A methionine on a loop, just past two prolines and a cysteine, marked one end of the site. From there the surface ran across strands carrying hydrophobic and basic side chains. The target was the chloroplastic 30S ribosomal protein S8 of Rhodosorus marinus, and the binder was a 77-residue miniprotein that met it with two helices. All structures and outcomes here were predicted by computation, and none was checked by experiment.

Target sequence: MRPPRMGKQMGFDHMSALLSRLNIAGRSGKATIKIPRSLEIQQTINVLLKEGFIRGVTPFGNGMYDHHYYKVHLKFDDKGLPVVKTARRISKPGRSIEVEIKYLPPCMNGLGIFLLKTRKYGVLSDKDARRLQADGELLGLVF

Starting binder: EEEEEEEEEERRRRRRRRRYRLFLLLLAKLQKIAAVLFKFANDGDERAVFDFFDSLLDPLLRFFDRLDERDERRRRQ

In silico complex, binder last:
Amino acid sequence: MRPPRMGKQMGFDHMSALLSRLNIAGRSGKATIKIPRSLEIQQTINVLLKEGFIRGVTPFGNGMYDHHYYKVHLKFDDKGLPVVKTARRISKPGRSIEVEIKYLPPCMNGLGIFLLKTRKYGVLSDKDARRLQADGELLGLVF
Amino acid sequence: EEEEEEEEEERRRRRRRRRYRLFLLLLAKLQKIAAVLFKFANDGDERAVFDFFDSLLDPLLRFFDRLDERDERRRRQ
């Protein structure tokens, strides 16, 4: 029996980290999370902000390095419960689920969003992808 | 020959498209089940509906992982 082929999955998956940290921080009541800066992360955060799932985002750095992070400010309702109930990764390295937007059902009848990586427009919600008729890779869901 | 290679590539693309359409069909069914449960949930029960949805989504994703692994092994023979 051979061990898993670890060499093909050497890169760090910042998208999985973002979605996982949203879940964990929300459930523990943590007000912020920190995530490394990248174009895909920036585009995803902008979608989350537009759809009202997070309160805001600020640049973050530690001053010792020129590396930059985002500090994402989580959103909670009047009862102290997190606005993001669940965030799940669907496509990942090694499993790229390409969808045609016309066959993608609304996420929980519109209560949530699907995140799609499109070639022309970057990361969009399923709502914007429908308006622009953009197909893409189904990255995950948030509701 | 070149024609045979093109036919095999087209067959692979058709299989992949069928797999993703099956995934979307199953996801739609899962969402319908969750929506029914959510309709009757109280505030305290919403967490359980989301956890149930997650508990069904994981096996679905693992099933499609196994299909991709099987297809990859057959291509390498």
């Amino acid at each position: 029996m051979r061990p898993p082929r670890m060499g093909k999955q050497m890169g760090f998956d910042h998208m999985s980290a973002l979605l996982s940290r949203l879940n964990i921080a929300g459930r523990s009541g943590k007000a912020t999370i920190k995530i490394p800066r990248s174009l895909e992360i920036q585009q995803t955060i902008n979608v989350l902000l537009k759809e009202g799932f997070i309160r805001g985002v600020t640049p973050f750095g530690n001053g010792m390095y020129d590396h930059h992070y985002y500090k994402v400010h989580l959103k909670f309702d009047d009862k102290g419960l997190p606005v993001v109930k669940t965030a799940r990764r669907i496509s990942k390295p090694g499993r790229s689920i390409e969808v045609e937007i016309k066959y993608l059902p609304p996420c929980m009848n519109g209560l949530g969003i699907f995140l799609l990586k499109t070639r022309k427009y970057g990361v969009l919600s399923d709502k914007d992808a429908r308006r622009l008729q953009a197909d893409g890779e189904l990255l995950g869901l948030v509701f | 020959e070149e024609e045979e290679e093109e036919e095999e590539e087209e067959r692979r693309r058709r299989r992949r498209r069928r797999r993703y359409r099956l995934f979307l069909l199953l996801l739609a069914k899962l969402q319908k089940i969750a929506a029914v449960l959510f309709k009757f949930a109280n505030d305290g029960d919403e967490r359980a509906v989301f956890d149930f949805f997650d508990s069904l989504l994981d096996p679905l994703l693992r099933f499609f992982d196994r299909l991709d692994e099987r297809d990859e092994r057959r291509r390498r023979q």

Binder helix 1 ran from the target's I97 past F114 to that methionine, M108, while helix 2 crossed F143, R88 and R95. Every swap was in the binder, and each mutant was compared with the parent sequence, the best design up to that point. Residues numbered above 77 belong to the target, and lower numbers to the binder, except where the target's R27 is named as such.

Predicted affinity for L57Y + R76K was compromised. In helix 2, L57 had rested against R88, while R76 had no lasting contact with the target. The mutant could not be placed with confidence, so its contacts were unknown. A tyrosine may have been too bulky beside R88, though the two swaps were not separated. The parent sequence stayed.

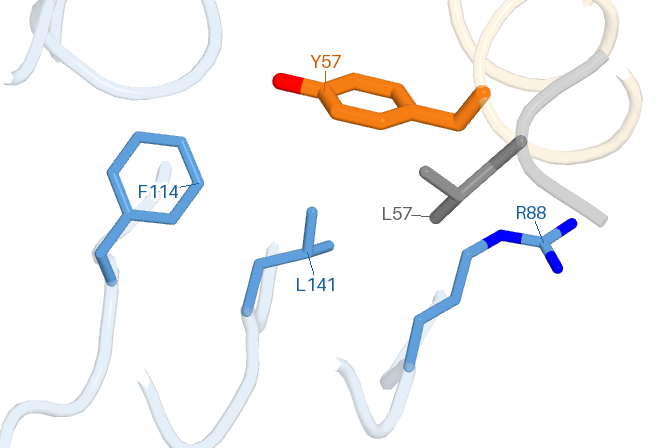
L57Y near the target's R88, F114 and L141, with the old side chain in gray, the new one in orange and target residues in blue. The close-ups each come from a single predicted structure, whose polar contacts are dashed; the discussion ignores those that don't recur across predictions.

The way I saw it, Y20D + L24I was a predicted gain for binding. Y20, in helix 1, had leaned on I97 and hydrogen-bonded to the S96 backbone. The smaller aspartate kept I97 and bonded to the E98 backbone instead, while R19 picked up S96. I24 kept V99 and traded Y103 for L104. A carboxylate suits an exposed backbone NH, which may have helped, but either swap could have been responsible. Both were carried forward.

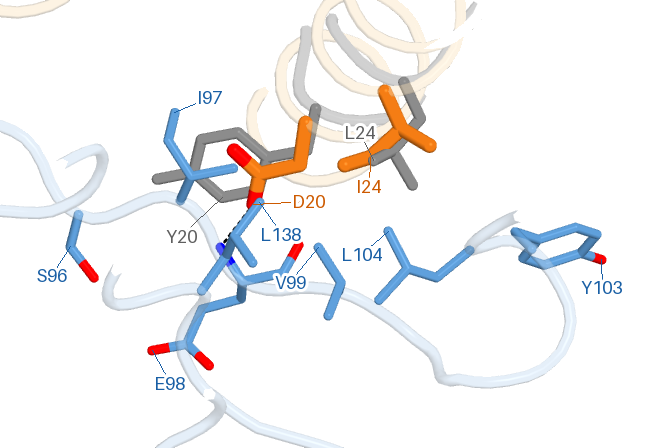
Y20D + L24I beside the target's S96, I97, E98, V99, Y103 and L104.

For the F50V mutant, computed affinity rose relative to the parent sequence. The phenylalanine in helix 2 had lain against K85 and F143. Valine kept both and added T86, while F38 reached K85 and D54 gained a hydrogen bond to T86. I inferred that a compact hydrophobic side chain let the helix settle better against this strand. V50 was kept.

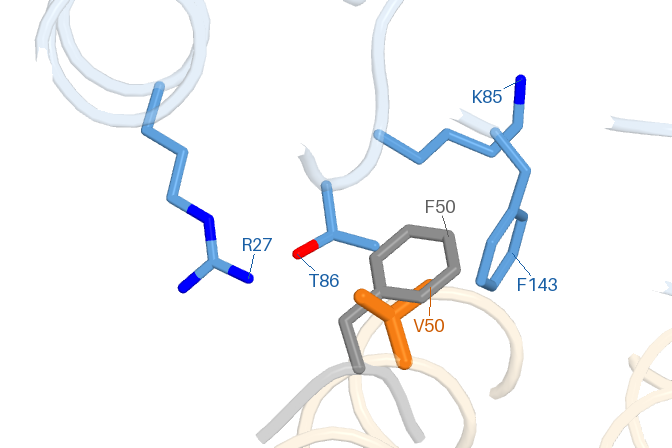
F50V with the target's R27, K85, T86 and F143.

Once L27K + Q31R was in the sequence, expected affinity was much lower. L27 had sat against F114, and Q31 had hydrogen-bonded to the backbone of P106 and M108 while touching C107 and F114. No reliable binding arrangement emerged for the mutant. Long cationic side chains probably suited neither the greasy patch nor the close fit to the loop. The pair was discarded.

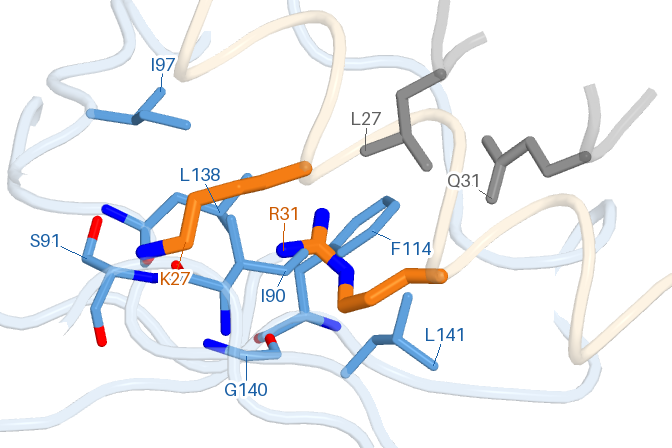
L27K + Q31R laid onto the parent's pose, near the target's I90, I97, F114, L138 and L141.

Modelled affinity for D54N + F64Y was improved. In helix 2, D54 had formed salt bridges with the target's R27 and R88 and a hydrogen bond to T86. Asparagine gave up the charge but hydrogen-bonded to T86 and R88, and lay against the latter. F64 had only grazed R95, whereas tyrosine settled against R95 and I97. F38 gained M108, although R19 lost S96, I24 lost L104 and L61 lost its backbone bond to R95. The neutral amide or the better-seated ring may have outweighed those losses. Both swaps joined the parent sequence.

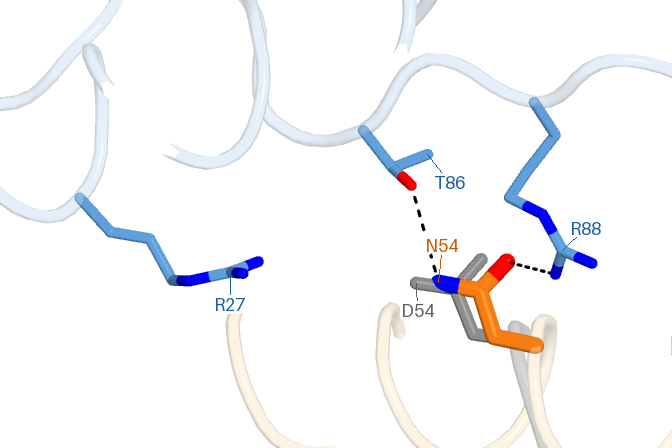
D54N among the target's R27, T86 and R88.

I read L27M + L61V as a predicted loss for binding. Methionine kept the contact with F114 and extended to L138, but the shorter valine in helix 2 nearly lost R95, which L61 had rested on. New contacts elsewhere, including a salt bridge from D65 to K92, did not compensate. The cost may have come from methionine's flexibility or valine's short reach. Neither was retained.

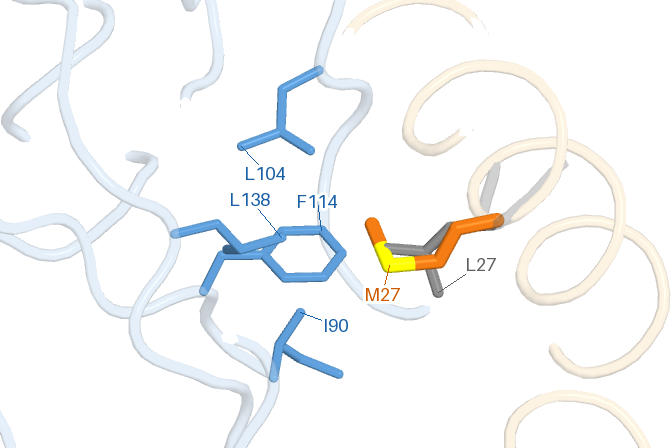
L27M with the target's I90, L104, F114 and L138.

With A28Y, predicted affinity fell below that of the parent sequence. Alanine in helix 1 had touched P105, and tyrosine touched the same proline without finding another partner. D20 and I24 even added contacts, with E98 and L104, so the contacts did not explain the drop. Perhaps the space facing P105 suited only a small side chain. A28 stayed.

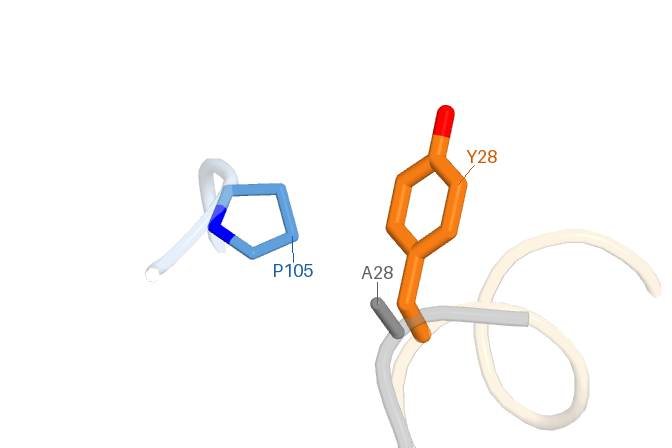
A28Y facing the target's P105.

With F23E + V50P in place, computed affinity was far lower. F23, in helix 1, had covered I90 and I97, and V50 had met K85 and T86. The mutant had no dependable pose. Glutamate would put a charge against hydrophobic side chains, and proline would interrupt the backbone hydrogen bonding of helix 2, so either could have done the damage. Both were rejected.

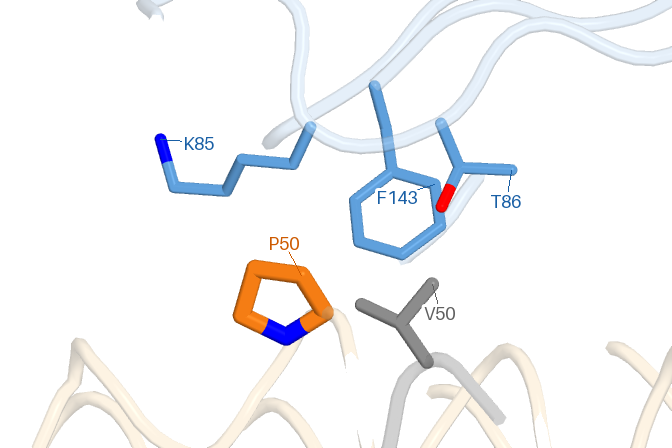
V50P beside the target's K85, T86 and F143.

Predicted affinity for L61Y + D65E was reduced. Both original residues had engaged R95, L61 by lying against it and D65 through a salt bridge. Tyrosine met K92 instead, and glutamate merely brushed that lysine. F38 and V50 gained F143, but letting go of R95 seemed to matter more. Keeping the negative charge at 65 had not been enough to keep the salt bridge. The parent sequence stood.

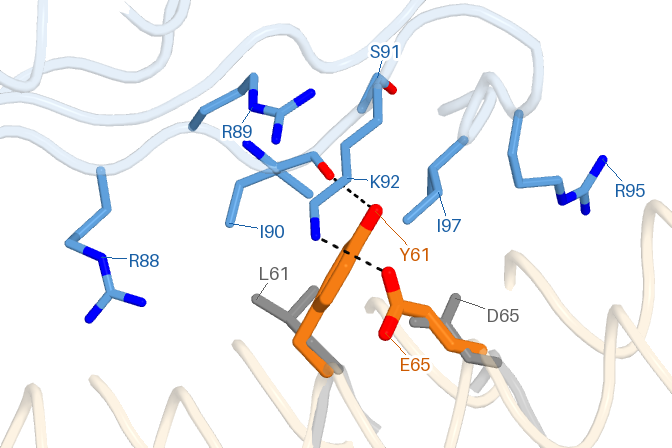
L61Y + D65E near the target's R88, I90, K92, R95 and I97.

To my eye, R21G + A35Y was a non-event for predicted binding. Glycine removed a salt bridge from helix 1 to E100 and a contact with Y103. Tyrosine kept alanine's contacts with M108 and N109, added L111 and hydrogen-bonded to N109. Elsewhere I24 and Q31 gained contacts, while Y64 lost I97. The swaps may have cancelled, or each may have mattered little. Neither was adopted.

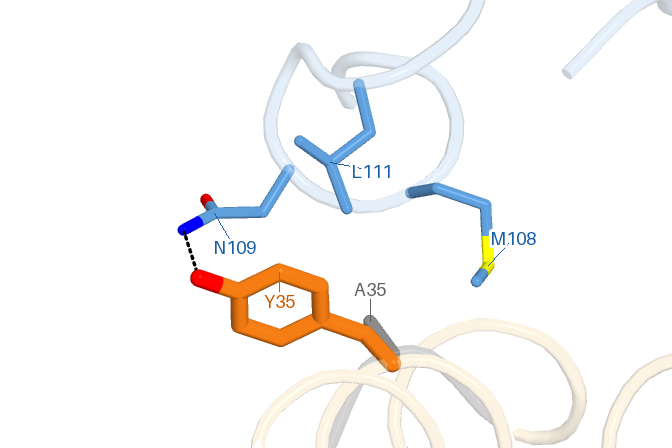
A35Y against the target's M108, N109 and L111.

For the L27F + A34H mutant, modelled affinity fell steeply. Phenylalanine reached I90 and L141 as well as F114, and histidine added F143 to alanine's contact with M108. Around them the interface rearranged: F38 shifted from M108 to F143, F53 shifted the opposite way, and V50 lost K85. I suspected that the added bulk displaced well-fitted neighbours, though I could not assign that to one ring. The pair was dropped.

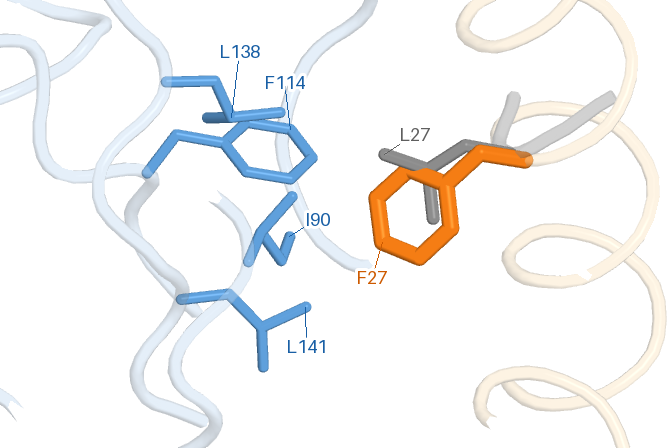
L27F among the target's I90, F114, L138 and L141.

Once R16K + D68Q was in the sequence, predicted affinity was higher. R16, in helix 1, had only skimmed S96, and D68, in helix 2, had no steady partner. Lysine hydrogen-bonded to the S96 backbone and glutamine to the G94 backbone. Both side chains can donate to exposed carbonyls, which plausibly secured this loop from both helices. The two were carried forward together.

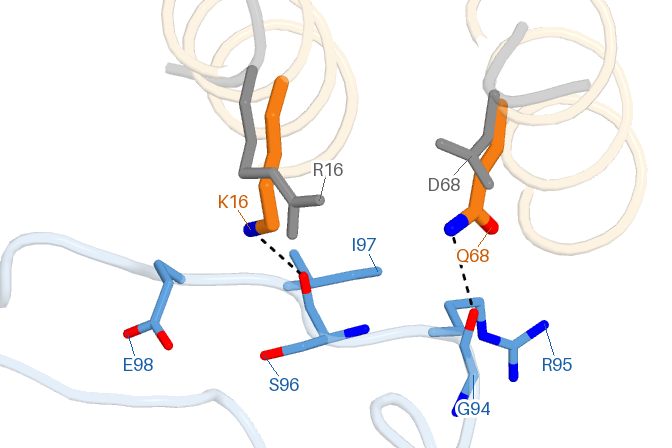
R16K + D68Q around the target's G94, R95, S96, I97 and E98.

Computed affinity for D20P + D43L was severely compromised. Proline touched E98 but lost aspartate's bond to that backbone and its contact with I97. Leucine, in helix 2, gave up the salt bridge to K79 and found nothing in exchange. The backbone bonds made by K16 and Q68 also vanished. Proline may have distorted helix 1, with the lost charge pair a possible further cost. Neither swap was kept.

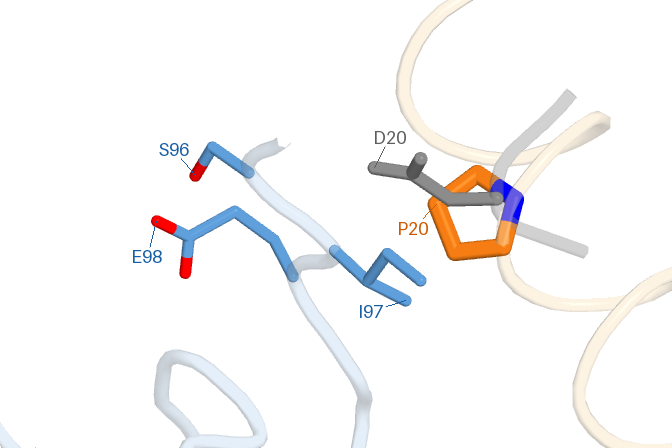
D20P beside the target's S96, I97 and E98.

As I saw it, K32Q + A35L made little difference to predicted binding. Position 32 in helix 1 held no steady target contact with either side chain, and leucine met the same M108 and N109 as alanine. I24 and Q31 gained contacts, while A34 lost M108 and F38 lost L111. Position 35 appeared to have room for larger residues without clearly rewarding them. The parent sequence was retained.

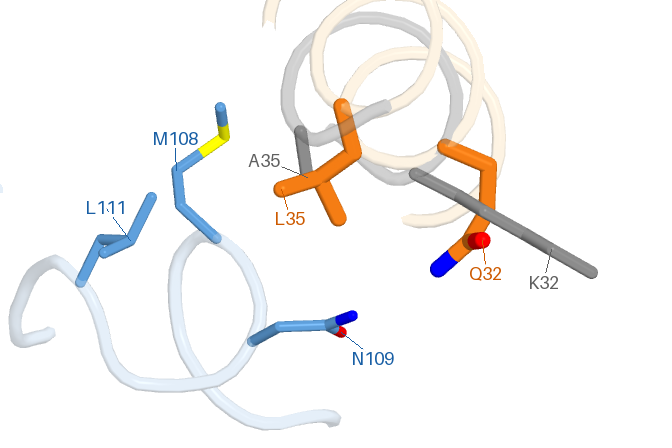
K32Q + A35L, shown with the target's M108, N109 and L111.

For L57V + Y64S, expected affinity fell relative to the parent sequence. Both swaps shortened side chains on helix 2. Valine scarcely reached R88, serine scarcely reached R95 and I97, and Q68 lost its bond to G94. Added contacts along helix 1 did not make up for this. The long arginine side chains probably needed partners large enough to cover their nonpolar stems. L57 and Y64 stayed.

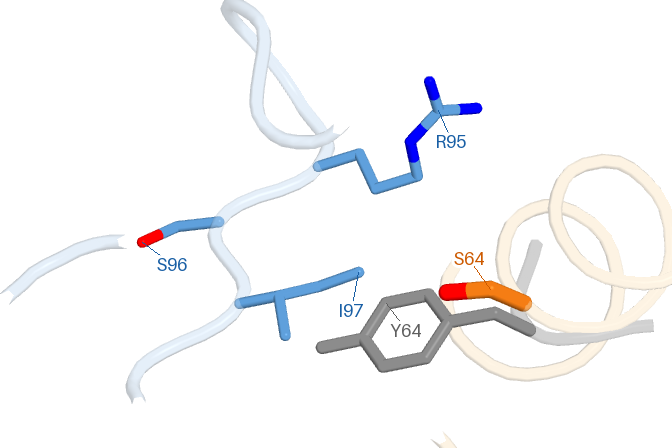
Y64S near the target's R95, S96 and I97.

With D20L + F53Q in the sequence, modelled affinity was lower. Leucine still touched I97, but its side chain could not hydrogen-bond to the E98 backbone. F53, in helix 2, had covered L141 and F143, and glutamine left them for M108. K16 and Q31 also lost their bonds to S96 and P106. The likely trouble was a greasy residue at a polar position, a polar residue at a greasy one, or both. The mutant was set aside.

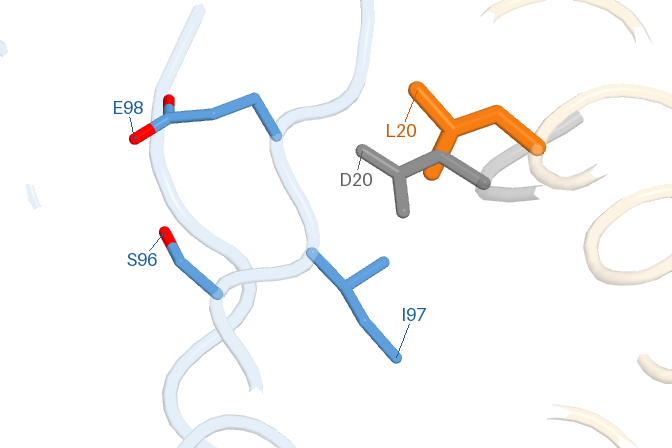
D20L alongside the target's S96, I97 and E98.

Predicted affinity for A34Y + R70A was essentially unaltered. Tyrosine kept M108 and added F143, while position 70 in helix 2 had no stable contact before or after. Q31 and F53 gained M108, but A28 lost P105 and A35 lost M108 and N109, so the ring seemed to redistribute the packing. Its tolerance here pointed suspicion toward L27F in the earlier L27F + A34H mutant, although tyrosine is not histidine. The parent sequence remained.

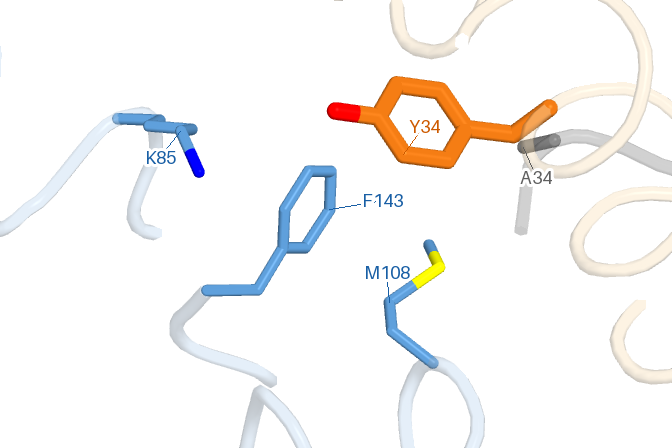
A34Y with the target's K85, M108 and F143.

I took K32Q + A34Y to be about neutral for predicted binding. Q32 again stayed out of steady contact, and Y34 again spanned M108 and F143. A35 lost M108 and N109 as before, and F38 lost M108, while I24, Q31 and E46 picked up contacts. With a different companion swap, the tyrosine still appeared to take about as much from its neighbours as it added. Nothing was carried forward.

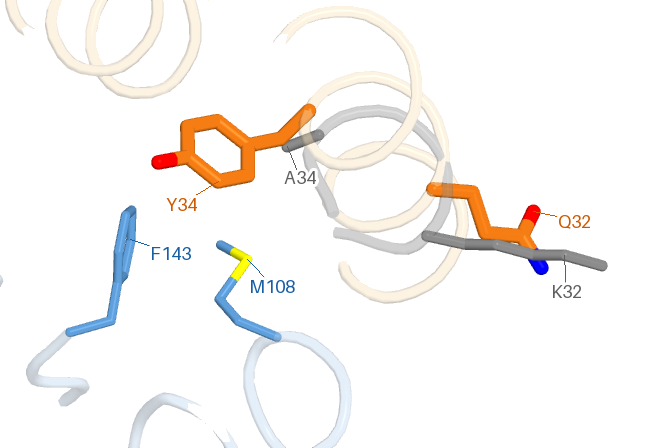
K32Q + A34Y, shown with the target's M108 and F143.

For the L27R + D58M mutant, computed affinity fell sharply. Arginine replaced the leucine that had rested on F114, and methionine removed the salt bridge from helix 2 to R88. The binder could no longer be positioned with confidence. As with lysine earlier, a positive charge on this hydrophobic patch was a plausible cause, but the lost salt bridge could also have contributed. Both swaps were discarded.

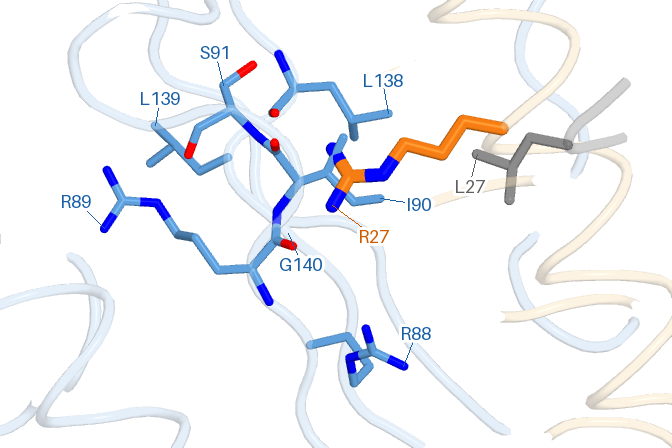
L27R laid onto the parent's pose, near the target's R88, I90, S91, L138 and G140.

The best design overall combined R16K + Y20D + L24I + F50V + D54N + F64Y + D68Q. It was predicted to bind far better than the starting design, with a confidently modelled interface.

Final binder: EEEEEEEEEERRRRRKRRRDRLFILLLAKLQKIAAVLFKFANDGDERAVVDFFNSLLDPLLRFYDRLQERDERRRRQ

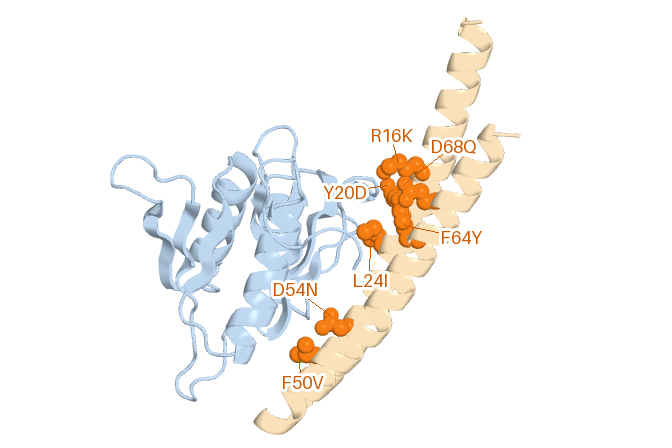
The whole final complex, with the target in pale blue, the binder in pale orange and the side chains that differ from the start as orange spheres.

The predictions favored a closely fitted hydrophobic centre: F23 over I90 and I97, I24 on V99, L27 on F114, F38 against M108 and L111, and F53 over L141 and F143. Every mutant that replaced L27 did worse, though each carried a second swap. The evidence from single swaps favored small side chains at two positions, with valine preferred to phenylalanine at 50 and alanine to tyrosine at 28.

Around that centre, the predictions favored polar side chains able to bond to exposed target backbone: K16 to S96, D20 to E98, Q31 to P106 and M108, and Q68 to G94. The target's arginines were best met with both packing and polar contacts, R88 by N54, L57 and D58, and R95 by L61, Y64 and D65, while D43 paired with K79. Positions 32, 34, 35 and 70 accepted some changes without a clear reward. Allowing for the fact that most swaps came in pairs, the things to avoid were charge or extra bulk at 27, charge at 23, a polar residue at 53, proline within either helix, and side chains too short to cover R88 and R95.